An asparagine sits on a helix of the target, an ABM domain-containing protein, where its amide can both give and accept hydrogen bonds. An 87-residue minibinder starts out with its second and third helices gathered around that side chain.

The target: MTISVIANIKAKSDQKETLEALLKSVIEPTLQEEGCLKYELYISENDSSRYFFLEEWRSREDLNIHLASDYIQSLFGNIQSLIESSDIVEIKKI

The starting binder: SKEREEAMNVLISEFKKVKELYERTRDEEVIKKAFKEFFKIVLKEIKEAYKKMAERIEENGSEEEEEAEEFDEEVSSFLKEPIFVFP

Folding the sequences together gives this model.
């Protein structure tokens, strides 16, 4: 069964451009992962400092591998000083 | 299974080392380096465990599939620990 994820990430007011560049940098490597079915970055129409990843993963194993990867963990470490908040949730269609 | 237990024991042991380091120091660069090394170990261990479980599923069928699913949830829960989200 596939795993759907939404990540909601809010930039600090003066860190938008830096955060955006870092978030964009992981899109291509993530799309190269065999288990990645969807990995799209959006910006809120209502809050220009708020970003969303919409993700879909082939399996829990594949998501675990993604989350344990060096480049994703480096991203998490590098963005902590740039964000006001983050909320990462798994979702399913009802 | 022995592979699941061994993999989880390694992850837990390495996590404890990083947690203890985080509690003793707030040097951001030291913590980042420790987490980078920790996750290299995590990735290696879970890939090796998944590979071995896949081989056993081919040999033994559904009973090993259930064990792989339990491992999935253990790893997922482990990766969601709050300590991974540091200031």
């Amino acid at each position: 069964m596939t795993i759907s994820v939404i990540a909601n990430i809010k930039a600090k007011s003066d860190q938008k451009e830096t955060l955006e560049a870092l978030l964009k940098s992981v899109i291509e490597p993530t799309l190269q992962e065999e288990g990645c079915l969807k990995y799209e970055l959006y910006i809120s129409e209502n809050d220009s400092s708020r970003y969303f990843f919409l993700e879909e993963w082939r399996s829990r194993e594949d998501l675990n591998i993604h989350l344990a990867s060096d480049y994703i963990q480096s991203l998490f470490g590098n963005i902590q000083s740039l964000i006001e908040s983050s909320d990462i949730v798994e979702i399913k269609k009802i | 299974s022995k592979e699941r237990e061994e993999a989880m024991n390694v992850l837990i042991s390495e996590f404890k080392k990083v947690k203890e380091l985080y509690e003793r120091t707030r040097d951001e660069e030291v913590i980042k380096k420790a987490f980078k090394e920790f996750f290299k170990i995590v990735l290696k261990e879970i890939k090796e465990a998944y590979k071995k479980m896949a081989e056993r599923i081919e040999e033994n069928g559904s009973e090993e599939e259930e064990e792989a699913e339990e491992f999935d949830e253990e790893v997922s829960s482990f990766l969601k620990e709050p300590i991974f989200v540091f200031p």

The asparagine is the target's Asn64, flanked by charged Arg60 and Glu61 and nonpolar Ile65 and Ala68. Each step makes one or more swaps in the binder and is compared with the baseline, the best design so far. All structures and outcomes here are a model's predictions, and none comes from an experiment.

## Step 1: Lys80

Lys80→Ile replaces a lysine on helix 3 that forms a salt bridge with the target's Glu90 and lies near the like-charged Arg60. Predicted binding is weaker, and the model cannot place the binder with confidence. Losing the charged tip may cost more than is gained by easing the repulsion.

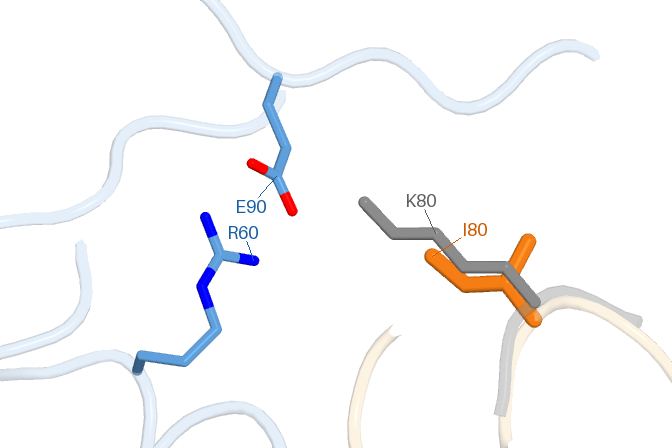
Lys80→Ile overlaid on the baseline pose, with the old side chain gray, the new one orange, and target Arg60 and Glu90 blue. Each close-up shows one of several predicted models, with close polar atoms joined by dashes; the description keeps to bonds found in a majority of the models.

## Step 2: Phe39

On helix 2, Phe39→Asn removes a ring that rests against the target's Ala68 and Gln73. Predicted affinity falls sharply. No reliable pose emerges, probably because a small polar amide cannot cover the surface that the ring does.

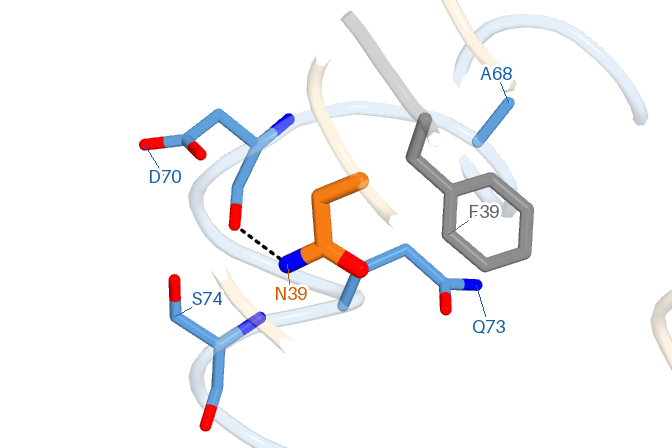
Phe39→Asn beside target Ala68, Asp70 and Gln73.

## Step 3: Leu79

Leu79→Asn changes a helix 3 residue that leans on the target's Asn64. The binder is far less likely to bind, by the model, and its placement is uncertain. The side chains are similar in size, so lost nonpolar contact is the likely cause.

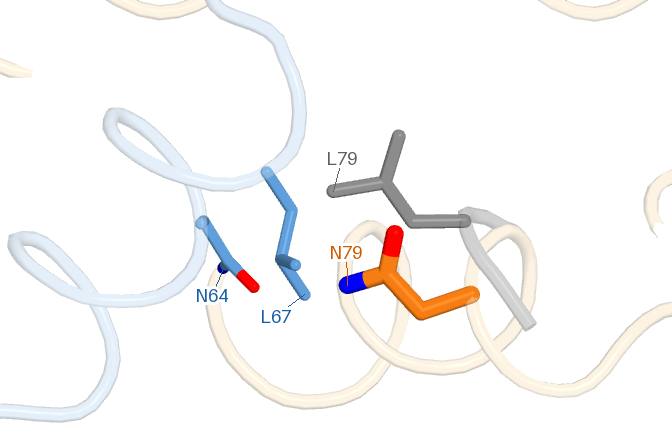
Leu79→Asn overlaid on the baseline pose, near target Asn64 and Leu67.

## Step 4: Both helices

Phe39→Asn returns with Asp72→Asn, Ser76→Trp and Leu79→His. On helix 3, Asp72 touches the target's Arg60 and makes a backbone hydrogen bond to Asn64, while Ser76 only grazes both.

The set is predicted to be deleterious, so the starting design remains the baseline. With no dependable pose, it is unclear why the loss is smaller than for Phe39→Asn alone.

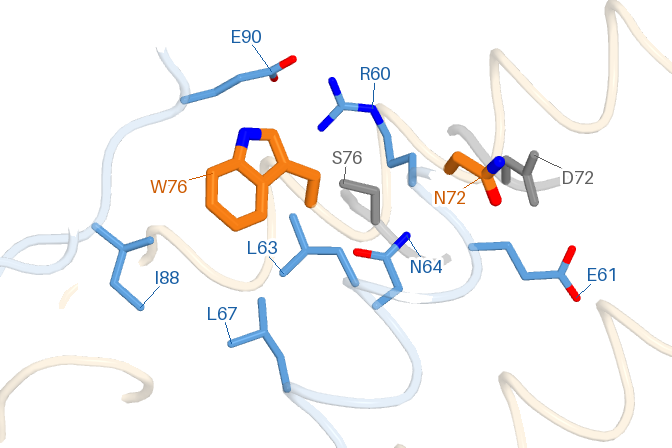
Ser76→Trp and Asp72→Asn near target Arg60, Asn64 and Leu67.

## Step 5: Asp72 and the tail

Asp72→Gly removes the side chain lying against the target's Arg60. With it come Ile83→Met, Val85→Ser and Pro87→Asn in the binder's tail loop. Of those three, only Val85 has a steady contact, with the target's Gln80.

Predicted affinity rises, and all four swaps enter the baseline. The binder shifts: Gly72 keeps the backbone hydrogen bond to target Asn64, Ser76 gains hydrogen bonds to it, and Leu79's backbone bonds to target Gln73. Some helix 2 contacts are lost, including Tyr50's bond to Asn64. Glycine may let helix 3 settle closer, though no swap can be credited alone.

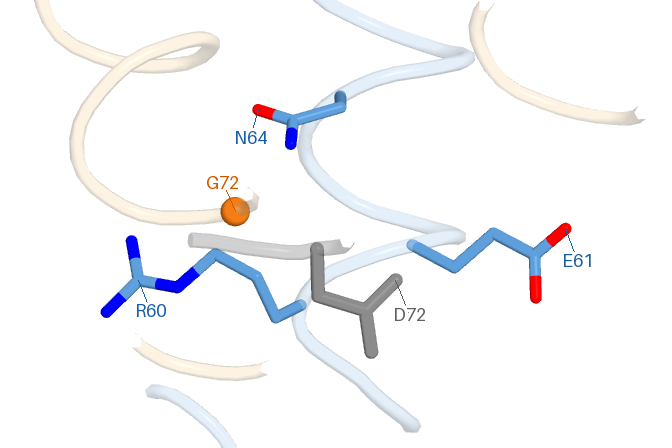
Asp72→Gly with target Arg60, Glu61 and Asn64.

## Step 6: Ile46, Lys47, Glu69 and Val75

Ile46→Leu and Lys47→Tyr on helix 2 join Glu69→Tyr and Val75→Ile on helix 3. Ile46 skims the target's Asn64 and Ala68, Lys47 lies against its Ile65, Glu69 forms a salt bridge with its Arg60, and Val75 touches its Asn64.

Predicted binding is much weaker. The model finds no convincing arrangement, so the lost salt bridge and altered packing are only possible causes.

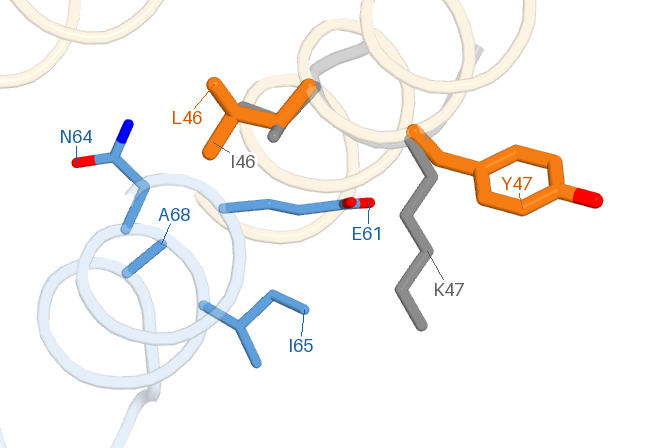
Ile46→Leu and Lys47→Tyr overlaid on the baseline pose, by target Asn64, Ile65 and Ala68.

## Step 7: Phe39, Lys47, Glu73 and Val75

The swaps are Phe39→Tyr, Lys47→His, Glu73→Gln and Val75→Leu. Phe39 covers the target's Ala68 and Gln73, Lys47 and Val75 meet its Ile65 and Asn64 respectively, and Glu73 brushes its Arg60.

By the model, this variant is less likely to bind. Tyr39 moves to target Ile65 and His47 has no steady partner, while the new glutamine meets Arg60 and Leu75 stays on Asn64. The disturbed helix 2 contacts may be responsible.

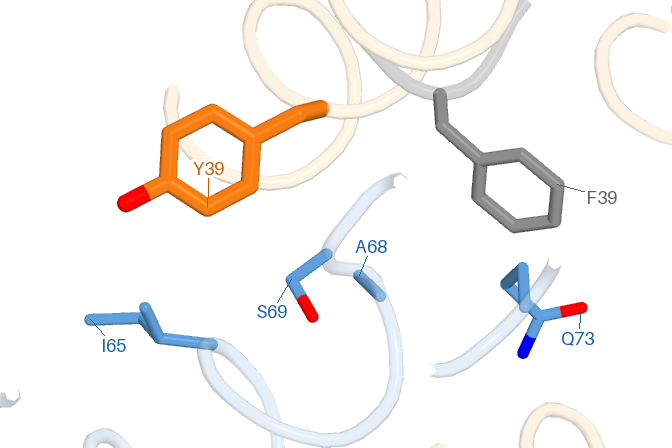
Phe39→Tyr among target Ile65, Ala68 and Gln73.

## Step 8: Tyr50 and helix 3

Tyr50→Glu replaces a ring touching the target's Glu61. Gly72→Asn, Ser76→Asp and Leu79→Tyr change three residues that contact its Asn64.

Predicted affinity drops steeply, leaving no trustworthy pose. Repulsion between binder Glu50 and target Glu61 is plausible, as is crowding around Asn64.

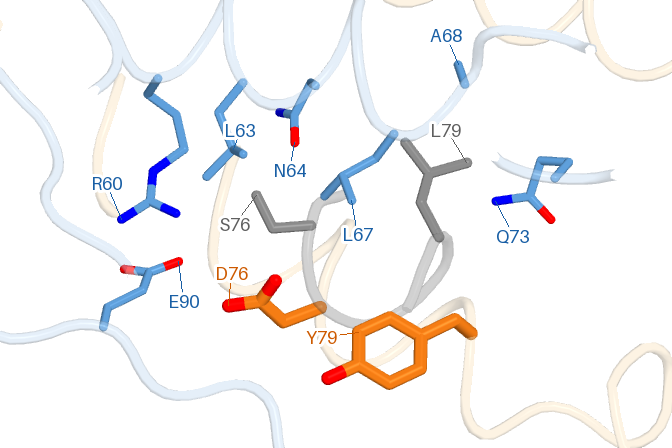
Leu79→Tyr and Ser76→Asp overlaid on the baseline pose, near target Arg60, Asn64 and Leu67.

## Step 9: Lys36, Leu43, Ser76 and Pro82

This step combines Lys36→Arg, Leu43→Phe, Ser76→Ala and Pro82→Gln. Lys36 just reaches the target's Asp70, Leu43 touches its Ile65, Ser76 hydrogen-bonds to its Arg60 and Asn64, and Pro82 rests on its Gln80.

The combination is predicted to be strongly deleterious, and the binder's position is unresolved. Alanine lacks serine's hydrogen-bonding hydroxyl, which may matter, but the other swaps could share the blame.

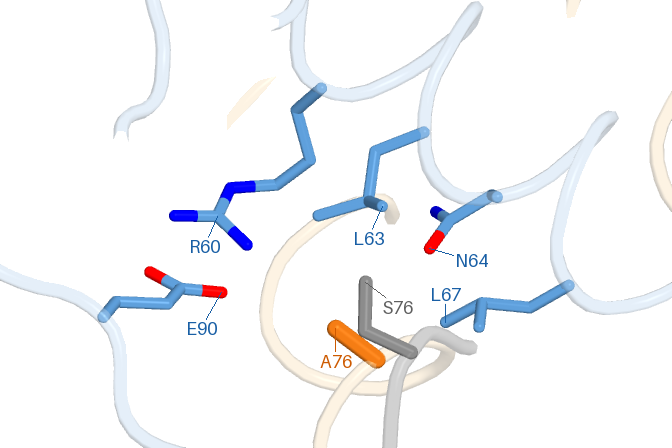
Ser76→Ala facing target Arg60 and Asn64.

## Step 10: Lys47

Lys47→His now comes alone, changing a side chain that lies along the target's Ile65. Predicted affinity falls. His47 only grazes target Glu61, although Phe39 gains contact with target Ser69. Lysine's long, flexible carbon chain probably reaches Ile65 more easily than a stiff ring can.

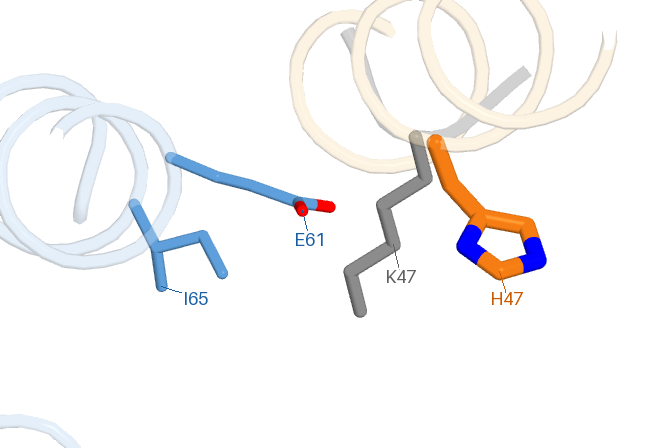
Lys47→His with target Glu61 and Ile65.

## Step 11: Ser76

Ser76→Thr adds a methyl group to a residue hydrogen-bonded to the target's Arg60 and Asn64. Predicted binding is stronger, and this becomes the baseline.

Threonine keeps those bonds. Binder Lys36 regains contact with target Asp70, while Lys80 parts from target Leu67 and Glu90. The methyl may help hold the hydroxyl in position, but the contacts do not clearly explain the gain.

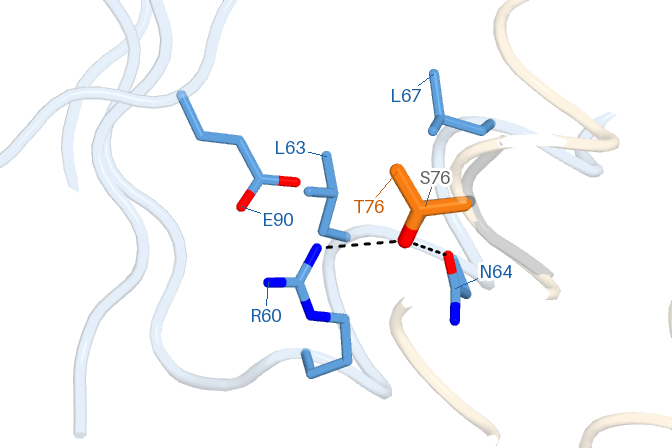
Ser76→Thr beside target Arg60, Asn64 and Leu67.

## Step 12: Glu69

Glu69→Trp puts a large ring in place of an acid paired with the target's Arg60. The swap is predicted to be deleterious. Trp69 reaches the target's Ile3, a nonpolar contact that apparently does not repay the lost salt bridge.

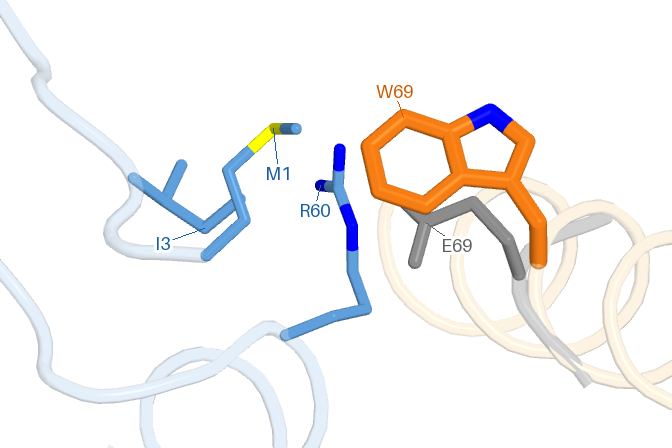
Glu69→Trp with target Met1, Ile3 and Arg60.

## Step 13: Gly72

Gly72→Ser adds a small side chain where the binder's backbone bonds to the target's Asn64. The model makes this design far less likely to bind.

That bond survives, and binder Ser72 and Glu73 now press on target Arg60. Farther along, Phe35 and Leu79 lose their contacts with target Gln73, and Pro82 leaves target Gln80. Even a small side chain here seems to lever the binder away from those partners.

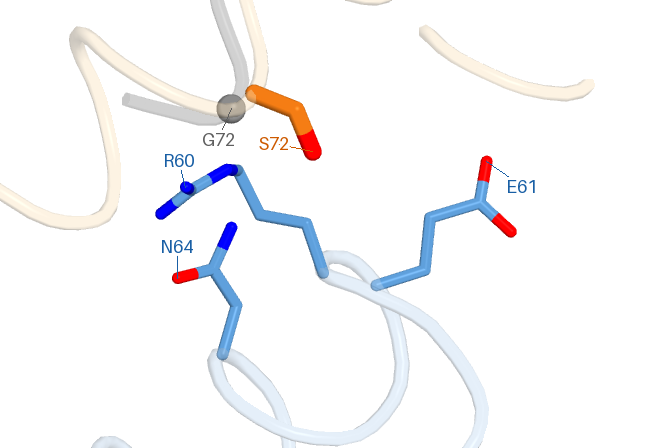
Gly72→Ser near target Arg60, Glu61 and Asn64.

## Step 14: Lys80 again

Lys80→Asp reverses the charge of a residue that now hydrogen-bonds to the backbone of the target's Ile88. Predicted binding weakens.

Asp80 makes only glancing contact with target Leu67, and the same Gln73 and Gln80 contacts vanish as in step 13. Together with step 1, this suggests that a long, positive hydrogen-bond donor suits the position, even without the salt bridge.

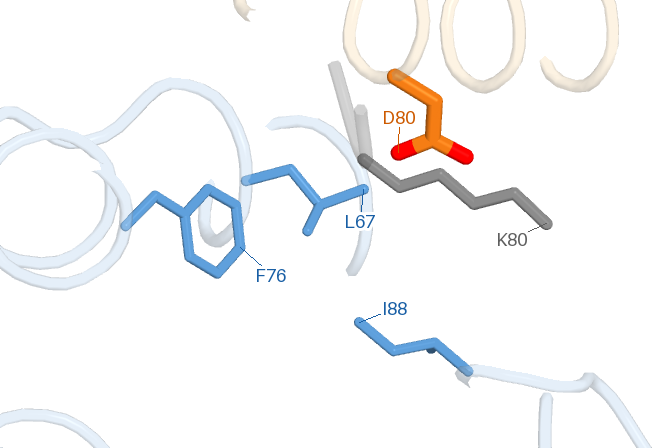
Lys80→Asp with target Leu67, Phe76 and Ile88.

## Step 15: Tyr50, Gly72 and the tail

Gly72→Ser reappears with Tyr50→Lys, Ser85→Val and Phe86→Met. In this baseline, Tyr50 touches the target's Glu61 and, like Gly72, bonds to its Asn64. Ser85 skims the target around Gln80, and Phe86 lies on its Gly77, joined by a hydrogen bond between backbones.

Predicted affinity falls a long way. Lys50 forms a salt bridge with Glu61, but the binder shifts, Met86 lets go of Gly77, and helix 2 loses contacts with target Ile65, Asp70 and Gln73. Given step 13, Ser72 could account for much of the loss.

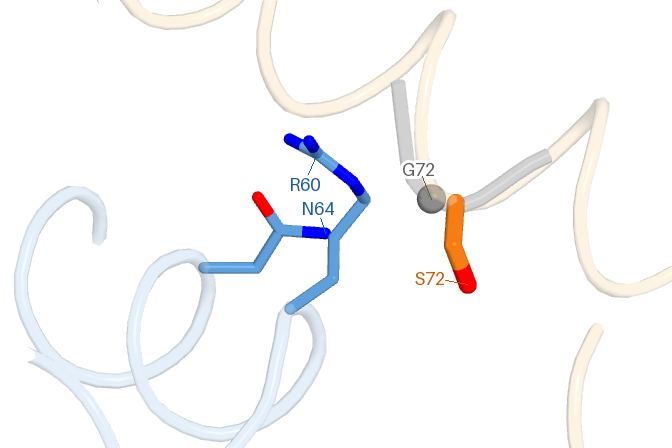
Gly72→Ser with target Arg60 and Asn64.

## Step 16: Leu43

Leu43→Arg puts a charge on helix 2 where leucine touches the target's Ile65. The swap is predicted to be beneficial and is kept.

Arg43 retains the Ile65 contact, lies against target Ala68, hydrogen-bonds to that residue's backbone and forms a salt bridge with target Asp70. Binder Ile46 also regains Ile65. Arginine's carbon stem probably does leucine's job while its tip reaches polar partners.

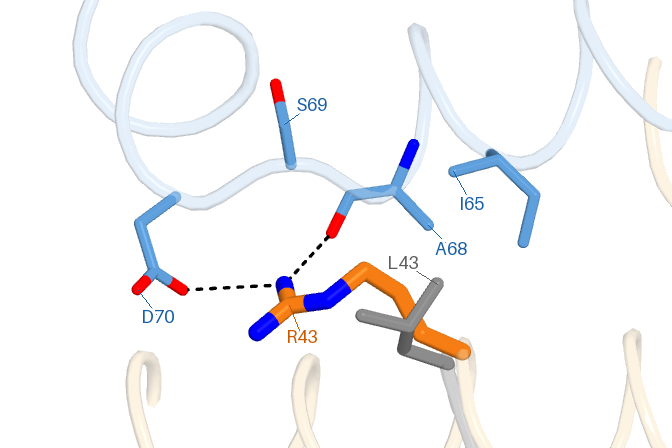
Leu43→Arg among target Ile65, Ala68 and Asp70.

## What this target wants

The best design comes from step 16 and carries Leu43→Arg, Asp72→Gly, Ser76→Thr, Ile83→Met, Val85→Ser and Pro87→Asn. Its predicted binding is far stronger than the starting design's, and the model is confident in its interface.

The final binder: SKEREEAMNVLISEFKKVKELYERTRDEEVIKKAFKEFFKIVRKEIKEAYKKMAERIEENGSEEEEEAEEFGEEVTSFLKEPMFSFN

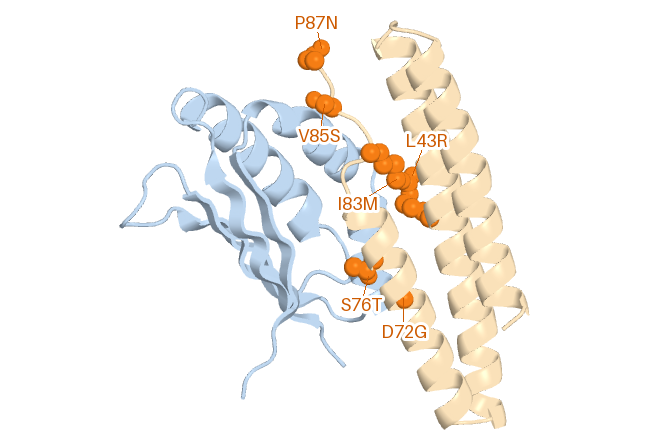
The final complex, with the target pale blue, the binder pale orange and side chains that differ from the start as orange spheres.

The predictions favor a binder whose helix 3 fits closely around the target's Asn64. That means glycine at 72, a small hydroxyl side chain at 76 (threonine over serine), and leucine at 79 to cover the target's Asn64, Leu67 and Ala68. On either side, they favor glutamate at 69 for target Arg60 and lysine at 80 facing the target's strand.

On helix 2, they favor nonpolar contact with the target's Ile65 and Ala68, supplied by Phe39 and the stems of Lys47 and Arg43, whose charge also meets target Asp70. Binder Ile46, Tyr50, Val75, Pro82 and Phe86 add contacts, though none is tested alone.

The swaps to avoid, by the model, are asparagine at 39 or 79, serine at 72, histidine at 47, tryptophan at 69, and isoleucine or aspartate at 80. A new contact does most for predicted binding when the existing packing survives alongside it.